The target was thermonuclease.

Target sequence: MRLLIAWLVAWVGATGGAVAEEVRFEGVVTRITDGDTVWVRPDASNGQQARRKPVKLRLVGLDAPERCQPHGSEAGAALAARVQDRHVTVRRRATDMHGRALGTLWLGDQDVGAWLVAEGHAWSARYGRDPGPYAGQEQRARAAGRGLFAAPNPELPRDFRRRHGPCD

Starting minibinder sequence: QEFDEDLDAEDANVYIFLQERLSGVRGPANLSAEEFAALARRRFGDGAVVSPKVIRYLREYFRRQQ

All structures and outcomes described here were predicted by computation, and none was measured.

## Variant 1: N13T

Asn13, in the binder's first helix, only grazed target Ala125 and Tyr127. Following N13T, predicted binding was enhanced. Threonine made the same faint contacts, so they did not explain the gain. This variant became the template, the best design so far and the basis for further mutations.

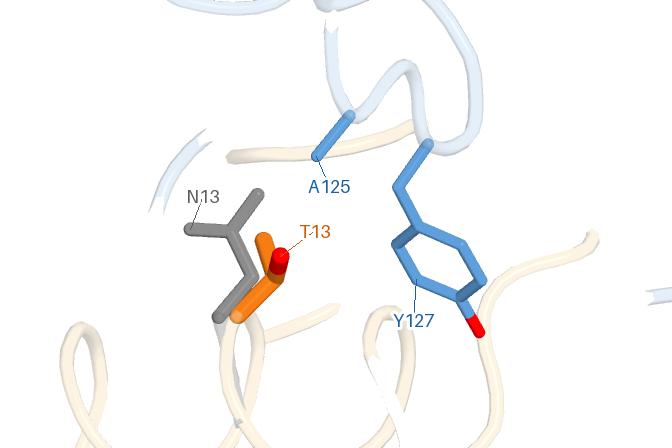
N13T beside target Ala125 and Tyr127, with the old side chain gray, the new one orange and target residues blue. Throughout, dashed lines are the polar contacts of just the one model drawn; a bond that most other predictions lack is treated as absent in the text.

## Variant 2: L7F

Leu7, in the binder's opening loop, made a backbone hydrogen bond to target Arg58. With L7F, predicted binding stayed put. The binder shifted, and Phe7 rested against target Asp96 and Leu102, perhaps trading the hydrogen bond for packing of similar worth. The template kept leucine.

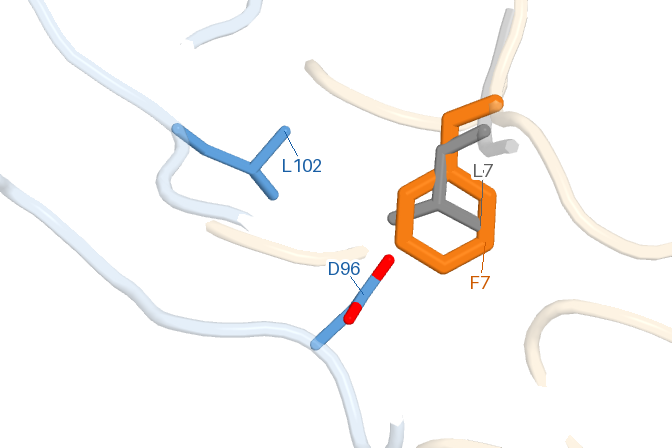
L7F with target Asp96 and Leu102.

## Variant 3: Y15Q and E20I

In helix 1, binder Tyr15 lay against target Ala94 and Leu102 and hydrogen-bonded to the Thr95 backbone, while binder Glu20 formed a salt bridge with target Arg93. The effect of Y15Q and E20I on predicted binding was severely detrimental, and both were dropped. The variant could not be placed reliably on the target. Losing an aromatic ring and a charge pair together probably unseated the helix.

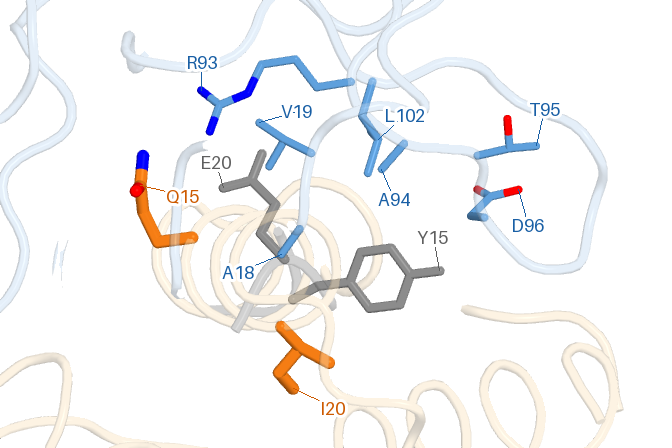
Y15Q and E20I laid onto the template's pose, near target Arg93, Ala94, Thr95 and Leu102.

## Variant 4: I16R and E20H

Binder Ile16, also in helix 1, nestled against target Val60, Leu102 and Arg93, the partner of binder Glu20. Compared with the template, the I16R and E20H variant was predicted to be far worse and was discarded. No dependable binding orientation emerged. Arginine plausibly suited neither the hydrophobic patch nor the nearby positive charge, though removing the glutamate could also have mattered.

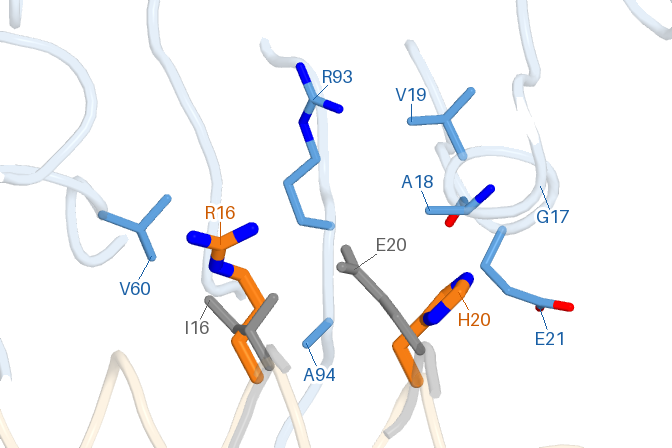
I16R and E20H near target Val60, Arg93 and Ala94.

## Variant 5: R21W and F44V

Binder Arg21, in helix 1, had no stable target contact. Phe44, in binder helix 2, packed against target Tyr127 and Asp130 and shared a backbone hydrogen bond with Arg129. The R21W and F44V variant was predicted to bind much more weakly than the template, which was retained.

Val44 kept only the contact with target Tyr127. The binder moved, bringing its Phe17 onto that ring but costing its Glu10, Tyr15 and Arg42 contacts. Loss of the large phenyl group was the likelier cause, although it was not tested alone.

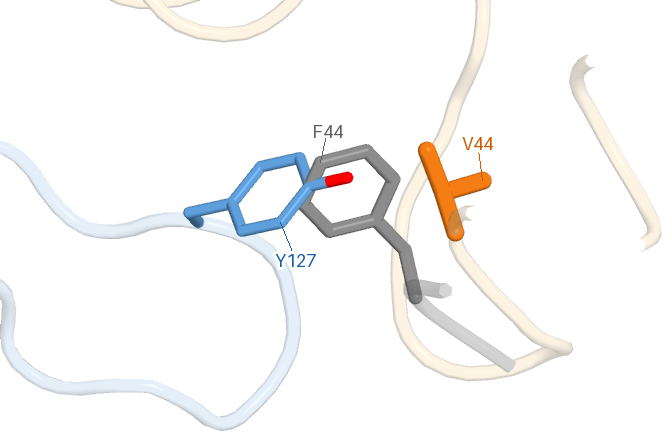
F44V beside target Tyr127, with the old binder laid onto the new pose.

## Variant 6: E10D and V14A

Binder Glu10 and Val14, in helix 1, both touched target Tyr127, and the glutamate also packed and paired with target Arg158. Applied together, E10D and V14A were predicted to benefit binding, and both entered the template.

Asp10 formed salt bridges with target Arg158 and Arg161, though close to the like-charged Asp63. Ala14 still touched target Tyr127, and a shift brought binder Phe17 and Leu18 onto it too, while binder Ala9 and Tyr15 lost contacts. Shorter side chains may have let the helix settle around the ring.

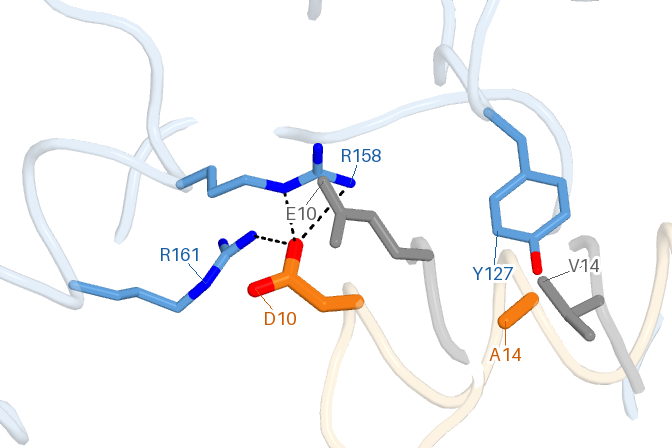
E10D and V14A with target Tyr127, Arg158 and Arg161.

## Variant 7: D4H and L18V

Asp4, in the binder's opening loop, brushed target His98, and Leu18 in helix 1 leaned on target Tyr127. Following D4H and L18V, predicted binding was essentially unaltered, so neither was kept. His4 made a backbone hydrogen bond to target His98, Val18 preserved the leucine's contact, and binder Phe17 reached target Ala125 and Gly132. The added contacts brought no evident advantage.

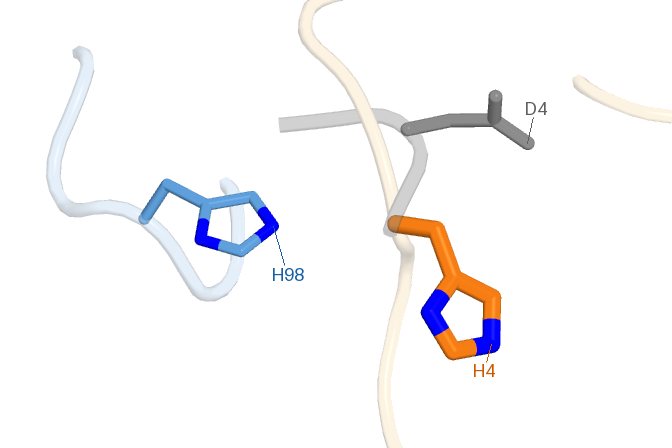
D4H beside target His98, with the old binder laid onto the new pose.

## Variant 8: I16V and S23R

Binder Ile16 sat against target Val60, Arg93 and Leu102, whereas Ser23, in the loop after helix 1, had no lasting partner. With I16V and S23R, predicted binding went up, and this became the template. Val16 packed only against target Val60, Arg23 skimmed target Arg93, and binder Tyr15 regained target Ala94. Trimming position 16 may have eased its neighbor's fit, but the two mutations could not be separated.

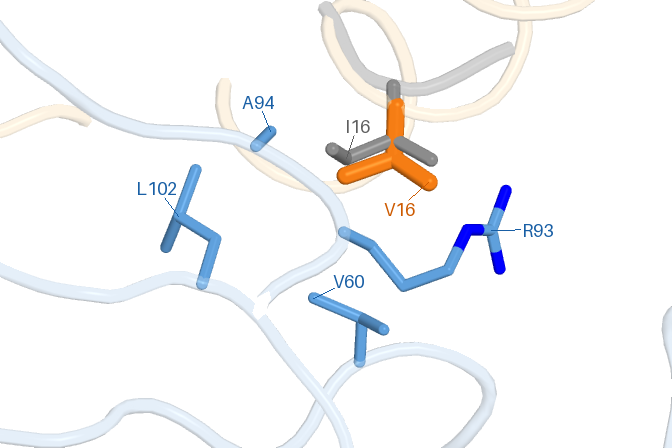
I16V with target Val60, Arg93, Ala94 and Leu102.

## Variant 9: Y15F and V16I

Binder Tyr15 contacted target Ala94 and Leu102, and binder Val16 contacted target Val60. The effect of Y15F and V16I on predicted binding was neutral, leaving the template unchanged. Phe15 kept the tyrosine's partners, while binder Ile16 and Glu20 added packing against target Arg93. This suggested that the ring at position 15 mattered more than its hydroxyl in this pose.

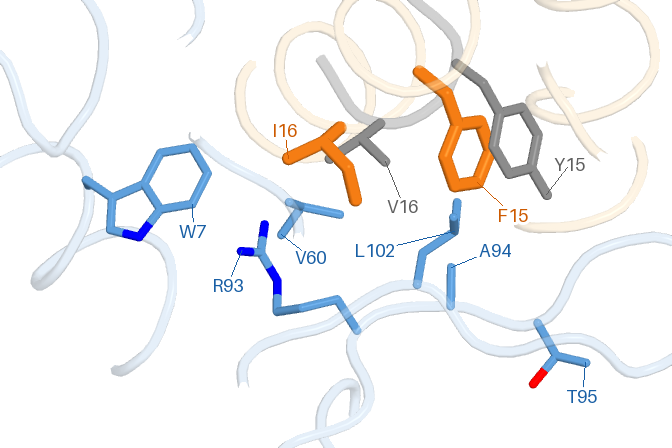
Y15F and V16I near target Val60, Arg93, Ala94 and Leu102.

## Variant 10: D10E and R42E

Binder Asp10 paired with target Arg158 and Arg161 but lay near Asp63. Arg42, in binder helix 2, made a backbone hydrogen bond to target Arg129. Against the template, D10E with R42E was predicted to be better, and both were carried forward.

Glu10 bridged to target Arg158 and again touched Tyr127, while Glu42 had no consistent partner. As the pose changed, binder Leu7, Ala9 and Thr13 gained contacts, and binder Tyr15 and Val16 left target Ala94 and Val60, respectively. Relief of repulsion from target Asp63 may have helped, as may a more negative binder facing an arginine-rich surface.

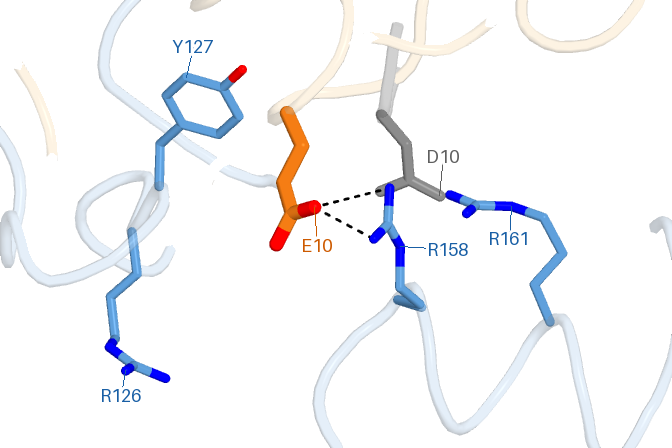
D10E with target Arg126, Tyr127, Arg158 and Arg161.

## Variant 11: A14V and V16I

Binder Ala14 touched target Tyr127, and binder Val16 now lay against target Arg93, Ala94 and Leu102. The A14V and V16I variant, which restored both starting residues, was predicted to bind far more weakly than the template and was set aside.

Val14 still met target Tyr127, and Ile16 met target Val60 and Leu102. Binder Thr13, Tyr15 and Gln19 lost packing, although its Arg23 and Glu42 gained hydrogen bonds. Since V16I had been tolerated alongside Y15F, crowding at position 14 seemed the likelier problem, though the template had changed in between.

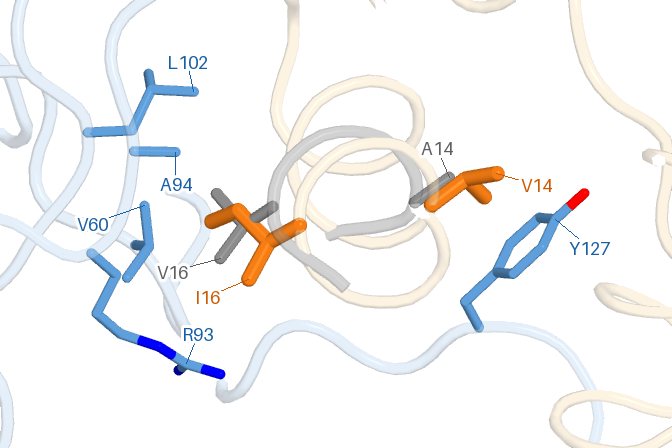
A14V and V16I with target Val60, Arg93, Leu102 and Tyr127.

## Variant 12: E5W and A12E

Glu5, in the binder's opening loop, lightly touched target Arg100, and Ala12 in helix 1 just reached target Arg58 and Leu102. Applied to this binder, E5W and A12E were predicted to be neutral and were not adopted. Trp5 found no firm contact, while Glu12 packed against target Val60 and Arg58, forming a salt bridge with the latter. The binder shifted and its Leu7 and Tyr15 lost contacts, possibly cancelling the gain.

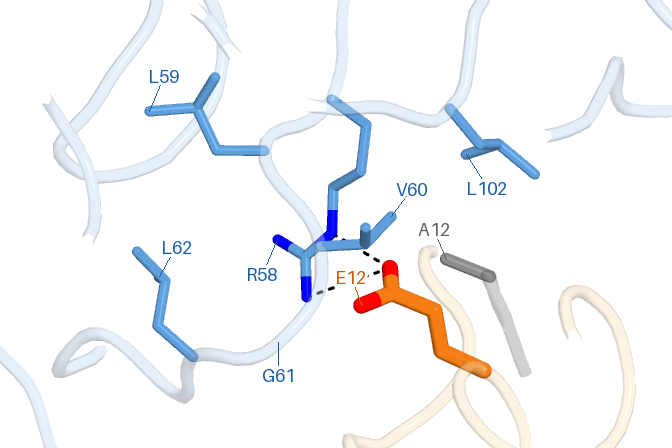
A12E near target Arg58, Val60 and Leu102.

## Variant 13: Q1E

Gln1, at the binder's amino terminus, made no persistent target contact. Following Q1E, predicted binding was about the same, and the template stood. Glu1 was equally unengaged, so its charge probably lay too far from the target to matter.

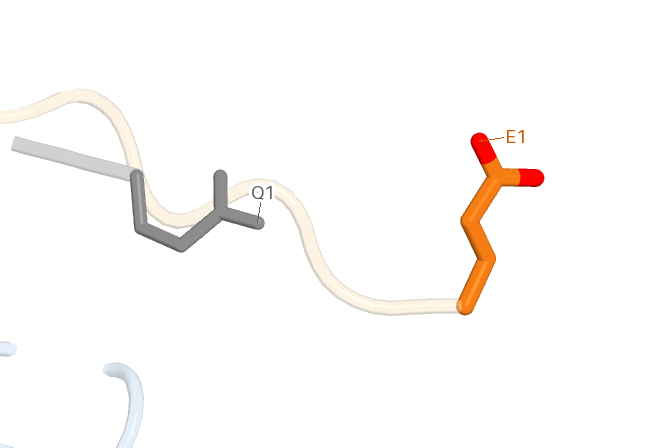
Q1E with the old binder laid onto the new pose and no target residue near enough to draw.

## Variant 14: D46G

Asp46, in the loop after binder helix 2, formed a salt bridge with target Arg129. With D46G, predicted binding went down, so aspartate stayed. Gly46 had no stable hold on the target. This single mutation pointed to the value of the charge pair, although glycine may also have loosened the loop.

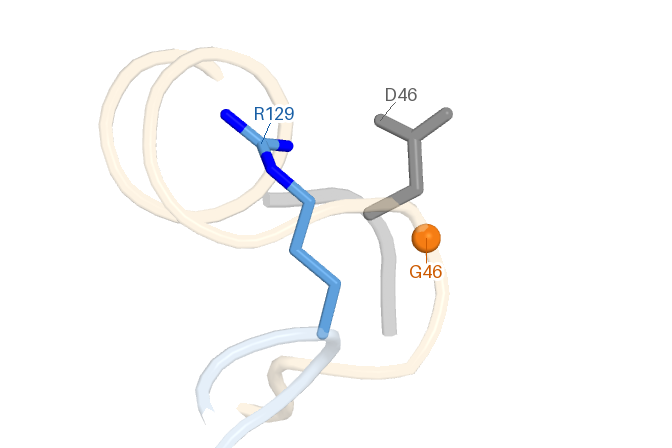
D46G beside target Arg129.

## Variant 15: Q19N and F44S

Binder Gln19, in helix 1, touched target Ala94 and hydrogen-bonded to the Thr95 backbone. Binder Phe44 engaged target Tyr127, Arg129 and Asp130. The effect of Q19N and F44S on predicted binding was strongly detrimental, and neither was kept.

Asn19 held the packing but lost the hydrogen bond, and Ser44 scarcely reached target Tyr127. In the altered pose, binder Phe3 and Phe17 gained contacts, while its Glu10, Ala40 and Arg43 lost some. As in variant 5, shrinking Phe44 was a likely cause, though again not isolated.

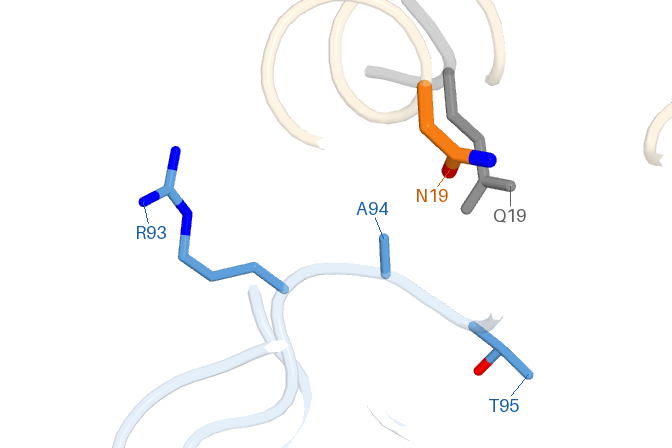
Q19N with target Arg93, Ala94 and Thr95.

## Variant 16: F3P and R23M

In the binder's loops, Phe3 rested on target Arg161 and Pro166, and Arg23 hydrogen-bonded to the backbone of target Arg93. Relative to the template, F3P with R23M was predicted to be roughly equivalent and was not taken up. Neither new residue held a contact, and binder Ala40 left target Tyr127. These loop contacts therefore appeared dispensable.

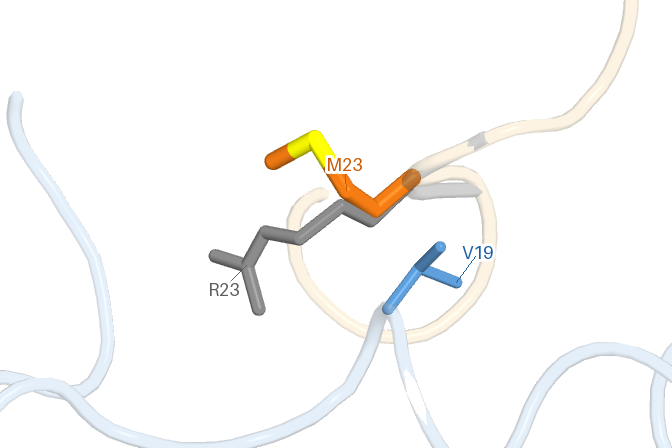
R23M near target Val19, with the old binder laid onto the new pose.

## Variant 17: A48F and V49Y

In the loop after helix 2, binder Ala48 packed against target Tyr127, and binder Val49 made a backbone hydrogen bond to it. The A48F and V49Y variant was predicted to bind much more weakly than the template and was rejected. Phe48 still touched that tyrosine, but Tyr49 lost the bond, the pose moved, and binder Ala14, Tyr15 and Ala40 lost packing. Two added rings probably overcrowded the space around target Tyr127.

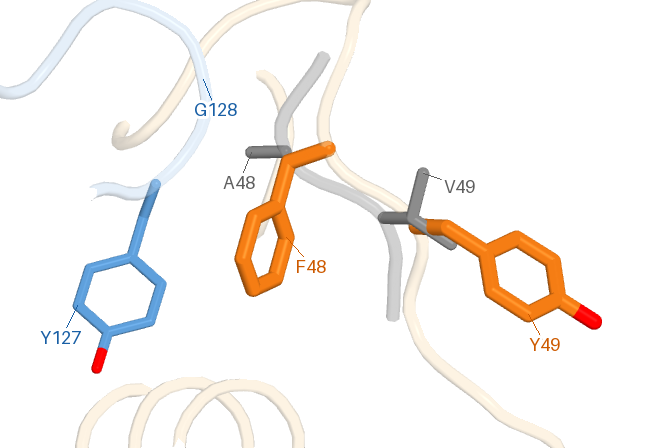
A48F and V49Y with target Tyr127 and Gly128.

## The final design

The best design was variant 10, carrying N13T, V14A, I16V, S23R and R42E, with position 10 returned to glutamate. It was predicted to bind far better than the start, with a confidently modelled interface.

Final sequence: QEFDEDLDAEDATAYVFLQERLRGVRGPANLSAEEFAALARERFGDGAVVSPKVIRYLREYFRRQQ

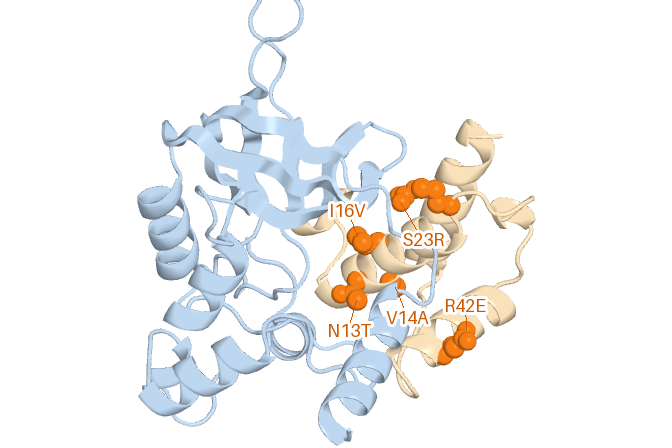
The final complex, with the target pale blue, the binder pale orange and side chains that differ from the start as orange spheres.

## What the target wanted

The predictions favored a binder that enclosed target Tyr127 without crowding it. That meant threonine at binder position 13, small alanines at 14 and 48, a large aromatic at 44 and a backbone hydrogen bond from Val49. At the target patch around Arg93, Ala94 and Leu102, they favored an aromatic ring at binder position 15 and a compact hydrophobic residue at 16, supported by binder Gln19.

Acidic binder residues complemented the target's arginines: Glu10 paired with Arg158, Glu20 with Arg93 and Asp46 with Arg129, although only the last was tested alone.

Most other evidence came from paired mutations. Within that limit, the predictions argued against shrinking binder Phe44, enlarging positions 14, 48 and 49, or making 15 or 16 polar while removing Glu20. The changes tried in the binder's opening loop offered little.